# A nanobody against the LytTR-type domain of RcoM 2

Target, the HTH LytTR-type domain of the heme-containing, CO-sensing transcriptional regulator RcoM 2 from Paraburkholderia xenovorans: IPVYRKSRVILIDLKDIVRFQGDGHYTTIVTKDERYLSNLSLADLELRLDSSVYLRVHRSHIVSLPYAVELVKLDESVNLVMDDAEQTQVPVSRSRTAQLKELLGV

Starting binder, a 125-residue nanobody (VHH): QVQLVETGGGLVQTGGSLRLSCKASGRTPGLKDVGWFRQAPGKERDFVAKIEWYFETTTYADSVKGRFTISRDNASNMVYLLMNNLKPEDTAVYYCAAMPPLRRSSTRPESYDYWGQGTQVTVSS

Computed backbone of the complex, before any changes:
Amino acid sequence: IPVYRKSRVILIDLKDIVRFQGDGHYTTIVTKDERYLSNLSLADLELRLDSSVYLRVHRSHIVSLPYAVELVKLDESVNLVMDDAEQTQVPVSRSRTAQLKELLGV
Amino acid sequence: QVQLVETGGGLVQTGGSLRLSCKASGRTPGLKDVGWFRQAPGKERDFVAKIEWYFETTTYADSVKGRFTISRDNASNMVYLLMNNLKPEDTAVYYCAAMPPLRRSSTRPESYDYWGQGTQVTVSS
């Protein structure tokens, strides 16, 4: 995946990416060690990525399922804990919860 | 939910080679890691090698690095351990083990939920 870092284009190996987070203007690519900005939208990324491995779980989040480390059940929803440096909890929309559980076998 | 069956053990002379196979069946989507461990009589289970299920990143114990190769065949759900330049110290029961999803990758046997029955490898002098 190409990202821009100042005046350069950097290719990031997909296996190193924990998750993608959108904010309406940019997509943040989160690896275990660093964060990068991309001008690809989550919708663009979703079309390019293998959806059995990288799942859009929320309008603002795509996650790498191999990097998921905990499913936190809430009253009406779930959060997914990701194995990035901050151990970020990512919200999972109700419409995506069944697909997530199917892919994880839970 | 996941069944593991090891094959390929046996008796081999020092310097010889064996290839162990592990067939994974059942609910295999979403596995985190698959690994090989070994246990000599009176010893704890020791990590040998592991492969991450989707990305196939490999990790080896220092004692086998350069001699053993772990690999996966995506089409058959087979995991292989190719053991070259075997030494008497490699004599043990070898176990295939699998780690379920929603875990951090680990070389510790406690992090693996699914285990095969084991296959004996004996390396003679």

Residues are numbered sequentially along each chain, not by an antibody scheme. Every structure and outcome here came from computation, not from an assay.

The site was a largely nonpolar surface with polar edges. From the binder's CDR2, Tyr54 rested on target Pro66, and Phe55 lay against target Lys15, Val53, Tyr54 and Pro66. In CDR3, Pro101 met target Leu104, while Leu102 covered target Ala68, Val69, Glu70 and Leu104. Binder Arg104 lay on target Val69, with a salt bridge to Asp83 and a hydrogen bond to Gln87. From CDR1, Arg27 and Lys32 hydrogen-bonded to the target backbone at Glu102 and Pro66, respectively.

Each round applied mutations to the template, the best design up to that point, and was judged against it. Mutated residues always belong to the binder.

## The CDR1 edge and the Pro66 patch

Round 1 changed Arg27 to Tyr and Gly30 to Glu, and the pair underperformed in silico. Tyr27 held no steady contact, so the hydrogen bond to the backbone of target Glu102 disappeared. Glu30 only grazed target Leu103 and Leu104, offering a charge to nonpolar neighbours. In CDR3, Leu102 picked up target Leu71 while Arg104 left target Val69. Either mutation could have been responsible, and neither was kept.

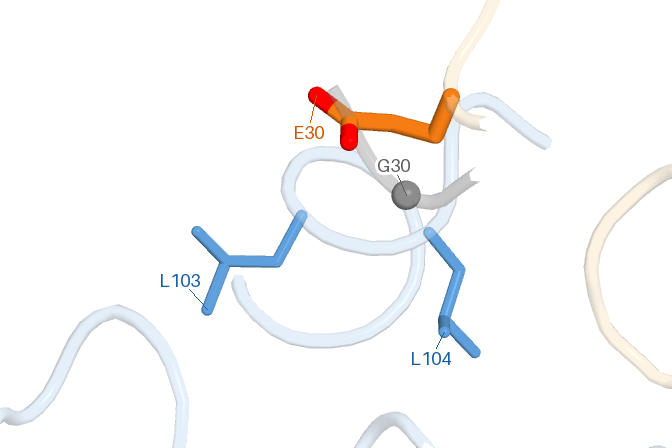
Gly30 to Glu beside target Leu103 and Leu104, with the old residue in gray, the new side chain in orange and target residues in blue. Here and below, any dashes link polar atoms that lie close in one sampled model; the discussion ignores those that don't recur across predictions.

In round 2, Tyr54 to Val ranked higher and became the template. The tyrosine had packed against target Pro66, and the valine reached both Pro66 and Val53. A compact hydrophobic side chain may sit more comfortably against these small nonpolar residues than a long phenol does.

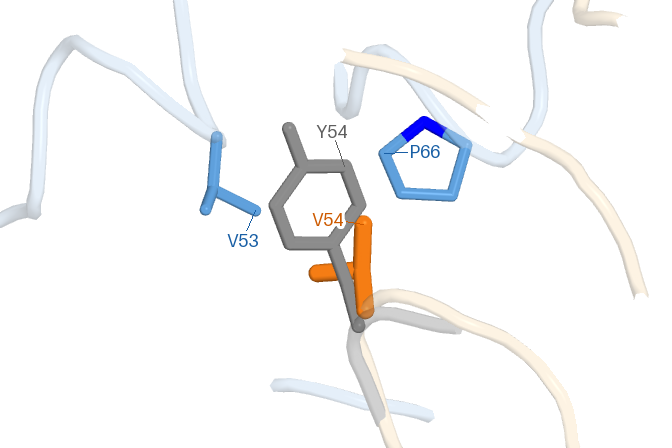
Tyr54 to Val, shown with target Val53 and Pro66.

## CDR3 along the Val69 strand, with Phe55 of CDR2

Round 3 tried Leu102 to Trp, which was predicted to be severely damaging. Leucine had fitted between the target's Ala68 to Glu70 stretch and helical Leu104. With tryptophan, the nanobody could no longer be placed reliably on the target. The rigid indole was probably too large for that space.

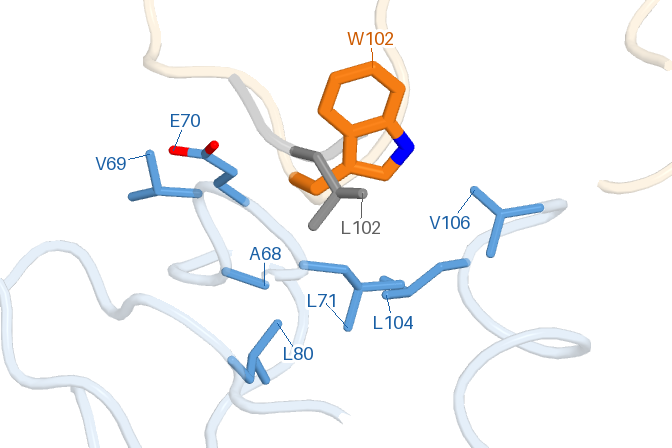
Leu102 to Trp among target Ala68, Val69, Glu70, Leu71, Leu80, Leu104 and Val106.

Round 4 combined Phe55 to Pro, Pro101 to Ile, Arg103 to Asp and Arg104 to Asn, and ranked far lower. No dependable model of the complex emerged. The set removed the aromatic ring from the patch around target Pro66 and the positive charge that paired with target Asp83. It also altered the residue on target Leu104 and reversed a charge near Ala68 and Val69. The damage could not be assigned to any one mutation.

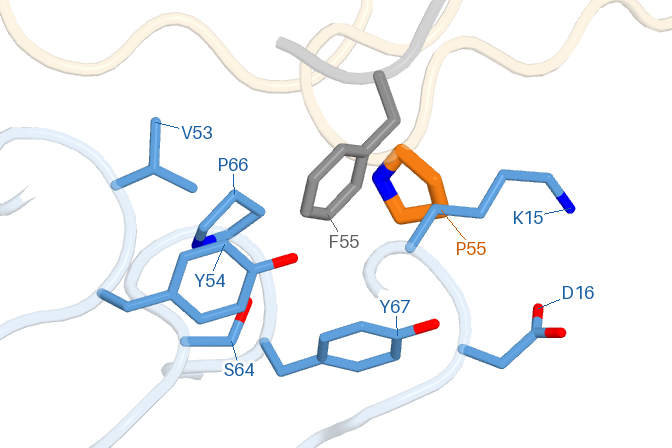
Phe55 to Pro, with the variant laid onto the earlier design's pose near target Lys15, Val53, Tyr54 and Pro66.

Arg103 to Leu, alone in round 5, was expected to reduce affinity sharply. Both side chains merely brushed target Ala68 and Val69, so the contacts did not explain the loss. The arginine may have supported the loop's shape or contributed through its charge.

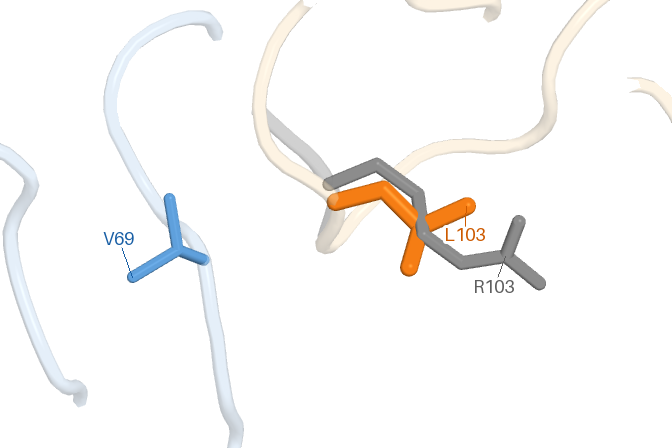
Arg103 to Leu next to target Val69.

Round 6 paired Phe55 to Ser with Arg103 to Met and underperformed badly in silico. The binding mode became uncertain. Serine is too small and polar to replace a phenyl ring against target Lys15, Val53, Tyr54 and Pro66, but the previous round had also shown position 103 to be sensitive. Both mutations may have contributed, and the Val54 design remained the template.

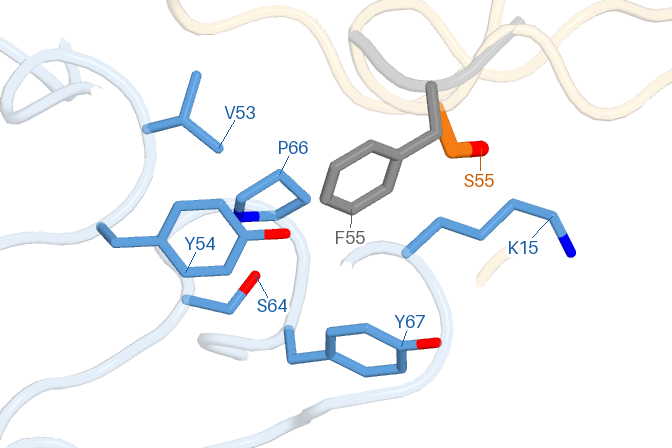
Phe55 to Ser, overlaid on the earlier design's pose, with target Lys15, Val53, Tyr54 and Pro66.

## Around Pro66 and Asp83

In round 7, Lys32 to Arg together with Pro101 to Ser was predicted to be advantageous. Arg32 retained the hydrogen bond to the backbone of target Pro66 and also packed against that residue, as a flat guanidinium group is well suited to do. Ser101 touched target Leu104 just as proline had, and binder Arg104 added packing against target Asp83. The new contact made Arg32 a plausible source of the gain, although it was not tested alone. Both mutations entered the template.

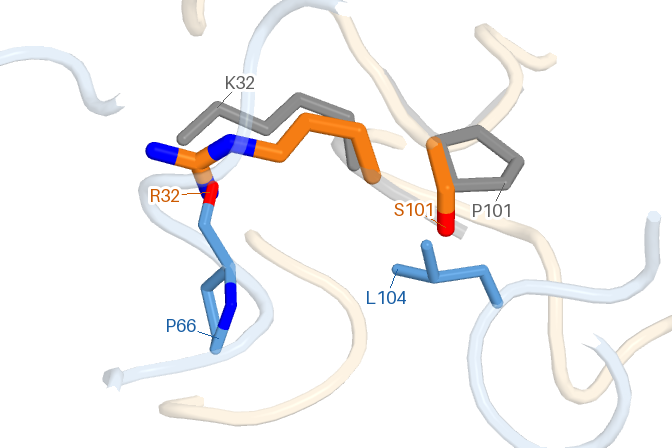
Lys32 to Arg and Pro101 to Ser, with target Pro66 and Leu104.

Phe55 to Gln ranked far lower in round 8. In this template, Phe55 packed against target Lys15, Val53, Tyr54 and Pro66, and its backbone hydrogen-bonded to Lys15. Glutamine stayed against Lys15 and Pro66 but lost Val53, Tyr54 and the hydrogen bond. This single mutation suggested that the patch needed a broad nonpolar face, which a flexible amide cannot supply.

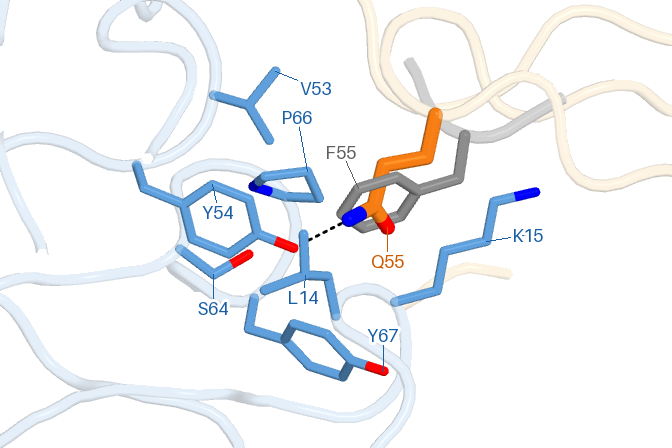
Phe55 to Gln amid target Lys15, Val53, Tyr54, Pro66 and Tyr67.

Round 9 introduced Val54 to Ile and Arg104 to Lys, a combination expected to reduce affinity. Ile54 touched the same target residues as valine. Lys104 preserved the salt bridge and packing with target Asp83, but gave up the hydrogen bond to Gln87 and the contact with Val69. Arginine's wider head group can serve several partners at once, which may account for the difference, though the extra bulk at position 54 could also have mattered.

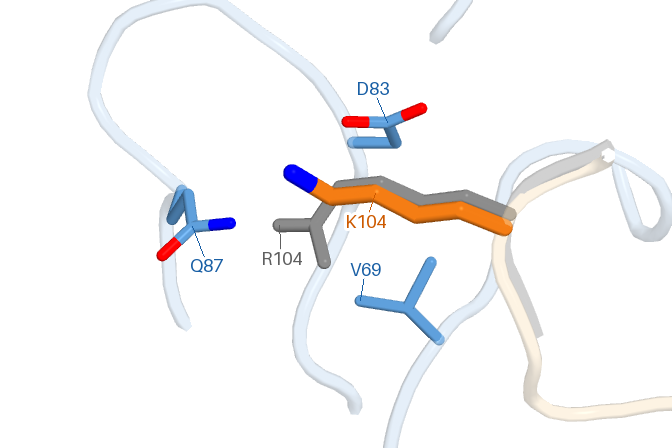
Arg104 to Lys, shown with target Val69, Asp83 and Gln87.

Round 10 made four mutations, Gly30 to Trp, Val54 to Ser, Thr57 to Trp and Arg104 to His, and the result underperformed by a wide margin in silico. Both tryptophans found partners where there had been only glancing contact: Trp30 on target Pro66 and Leu104, and Trp57 on target Lys15 and Tyr67. However, Ser54 lost target Val53, and the shorter, mostly neutral His104 kept Val69 without Asp83 or Gln87. Binder Arg32 also stopped packing on target Pro66, and Ser101 left target Leu104. The added aromatic surface apparently did not make up for these losses.

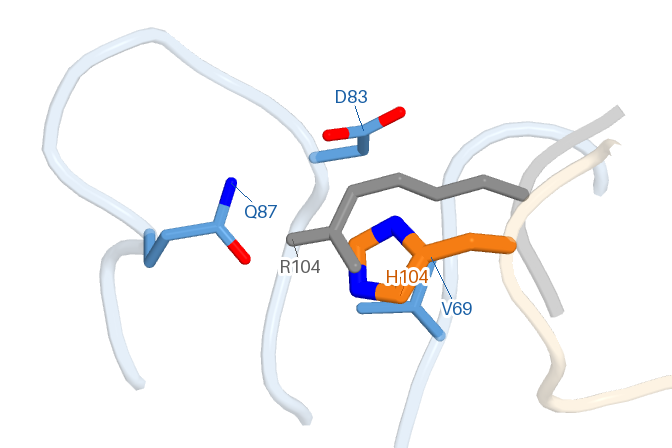
Arg104 to His near target Val69, Asp83 and Gln87.

The round 11 set of Arg32 to Asn, Phe55 to Trp, Leu102 to Tyr and Arg104 to Asp was predicted to be highly damaging. It left no trustworthy pose to inspect. It shortened the side chain that bonded to target Pro66, enlarged two central hydrophobic residues, and put a negative charge where the partner had been target Asp83. Crowding and repulsion were both plausible but could not be separated.

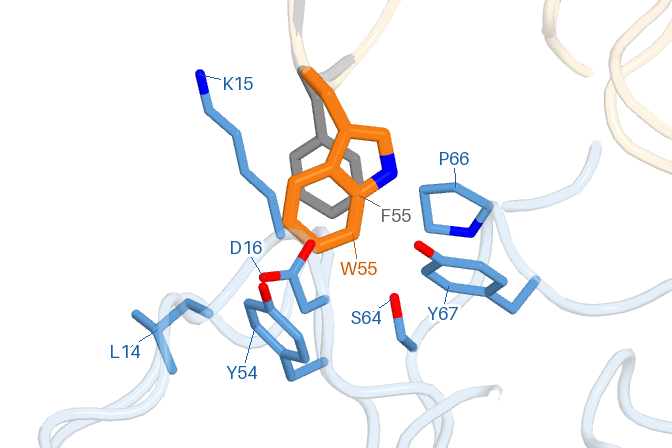
Phe55 to Trp, superimposed on the earlier design's pose beside target Lys15, Tyr54, Pro66 and Tyr67.

## CDR2 between Val53 and Lys15, with the neighbouring loops

Round 12 returned Val54 to Tyr, and the design ranked lower. This time the tyrosine packed against both target Val53 and Pro66, as valine did, so the contacts did not explain the preference. Valine had now come out ahead in two backgrounds, which pointed to size or loop shape more than to reaching Val53.

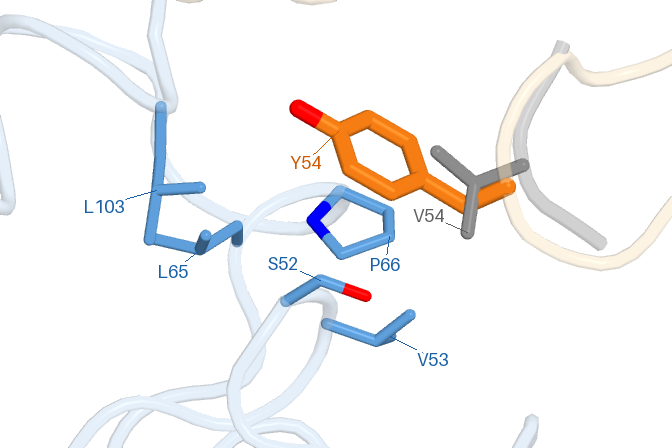
Val54 to Tyr, with target Ser52, Val53, Leu65, Pro66 and Leu103.

Arg32 to Met and Phe55 to Met, made together in round 13, were expected to reduce affinity greatly. The prediction did not settle on a convincing complex. Methionine cannot donate the side-chain hydrogen bond that Arg32 made to target Pro66, and although hydrophobic, it lacks the flat ring that Phe55 laid beside target Val53 and Tyr54. Either loss might have been enough.

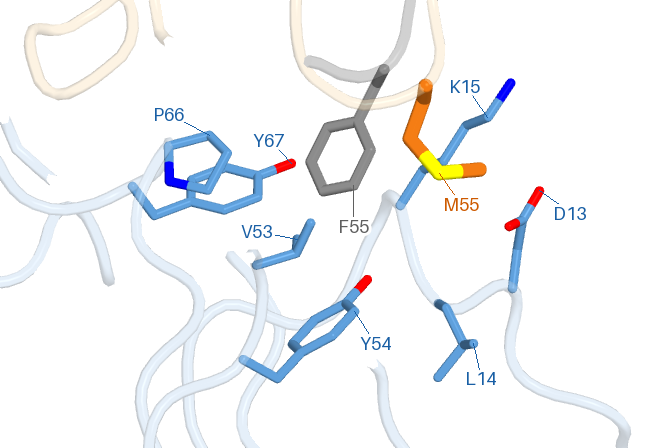
Phe55 to Met, placed on the earlier design's pose near target Lys15, Val53, Tyr54 and Pro66.

Round 14 brought together Pro29 to Ser, Thr57 to Arg, Ser101 to Pro and Ser106 to Gly, and outperformed the template in silico. Thr57 had only skimmed target Lys15. Arg57 packed along that residue, hydrogen-bonded to its backbone and to target Tyr67, and formed a salt bridge with target Asp16. Binder Phe55 also gained packing on Tyr67.

The other mutations changed little at the interface. Ser29 lightly touched target Glu102 to Leu104, the restored Pro101 stayed on target Leu104, and position 106 still had no steady contact. A long, positive side chain suited this acidic and hydrogen-bonding edge, making Arg57 the likeliest contributor, but no variant isolated it. All four mutations were carried forward.

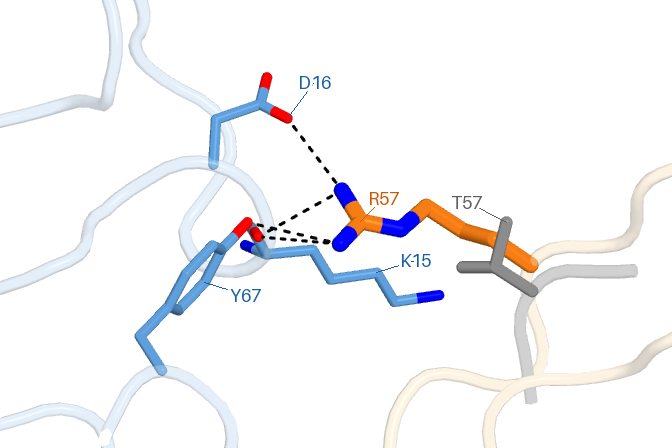
Thr57 to Arg with target Lys15, Asp16 and Tyr67.

In round 15, Gly30 to Asn, Arg32 to Ala, Val54 to Ile and Leu102 to Ile together ranked far lower. Ala32 lost all steady contact, including the bond to target Pro66. Ile102, which branches closer to the backbone than leucine, held target Val69 and Leu104 but lost Ala68, Glu70 and Leu71. Ile54 kept valine's partners. Elsewhere, binder Arg104 lost its salt bridge and packing with target Asp83, and Arg57 no longer packed on target Lys15.

There were gains too. Asn30 bonded to the backbone of target Leu103, and binder Arg103 packed on target Tyr67 and formed hydrogen bonds with the backbone at Pro66 and Ala68. These evidently did not offset the losses, and the template stood.

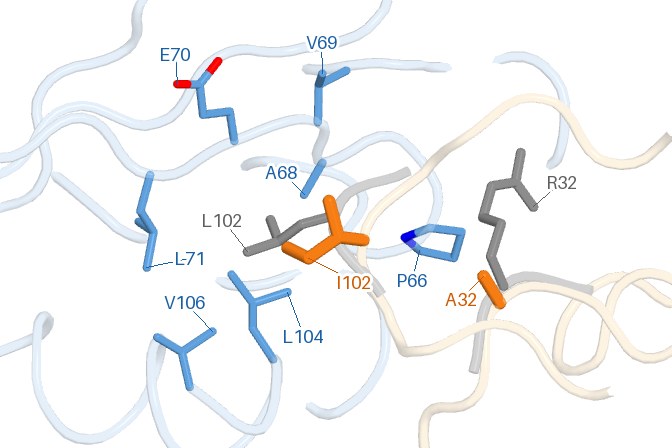
Leu102 to Ile and Arg32 to Ala, with target Pro66, Ala68, Val69, Glu70, Leu71 and Leu104.

Round 16 changed Phe55 to Ile, which was predicted to be strongly damaging. Isoleucine kept the backbone hydrogen bond to target Lys15 and the packing on Lys15, Pro66 and Tyr67, but did not reach target Val53 or Tyr54. Binder Arg57 also lost its packing on Lys15. Glutamine had let go of Val53 and Tyr54 as well, suggesting that the ring's reach mattered and that hydrophobicity alone was insufficient.

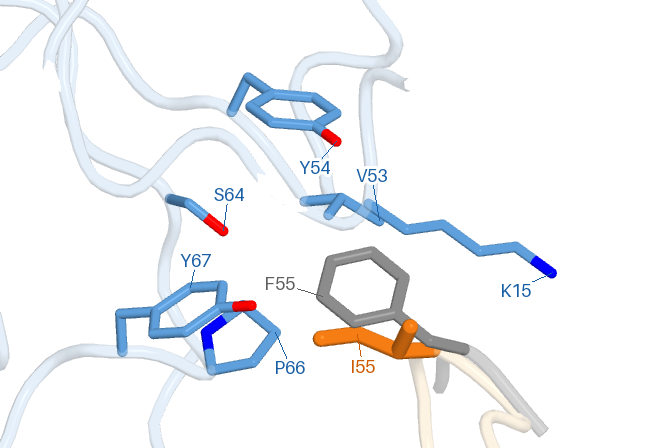
Phe55 to Ile among target Lys15, Val53, Tyr54, Pro66 and Tyr67.

## The overall design and the target's preferences

The best design was the one from round 14: QVQLVETGGGLVQTGGSLRLSCKASGRTSGLRDVGWFRQAPGKERDFVAKIEWVFERTTYADSVKGRFTISRDNASNMVYLLMNNLKPEDTAVYYCAAMPPLRRSGTRPESYDYWGQGTQVTVSS

It ranked far higher than the starting nanobody and had a confidently predicted interface. Its net mutations were Pro29 to Ser, Lys32 to Arg, Tyr54 to Val, Thr57 to Arg and Ser106 to Gly.

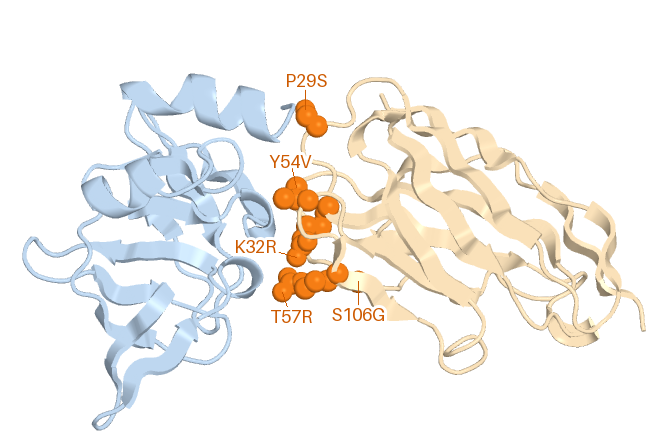
The whole final complex, with the target in pale blue, the binder in pale orange and the side chains that differ from the start as orange spheres.

The predictions favored a closely fitted hydrophobic centre. Binder position 55 did best as phenylalanine, spanning target Lys15, Val53, Tyr54, Pro66 and Tyr67, with a compact valine beside it at 54. Position 102 did best as leucine, between target Ala68 to Leu71 and Leu104. Proline and serine at 101 both maintained contact with target Leu104.

Around that centre, the predictions favored arginines: at binder position 32 for the backbone of target Pro66, at 57 for target Lys15, Asp16 and Tyr67, and at 104 for target Asp83 and Gln87. The support for each came from combined mutations. Binder Arg103 also appeared worth keeping despite its slight contact.

The clearest things to avoid, each predicted to be costly on its own, were glutamine or isoleucine at 55, tryptophan at 102, leucine at 103 and, less severely, tyrosine at 54. Designs that gained peripheral contacts while giving up central packing and the salt bridge to target Asp83 also ranked far lower.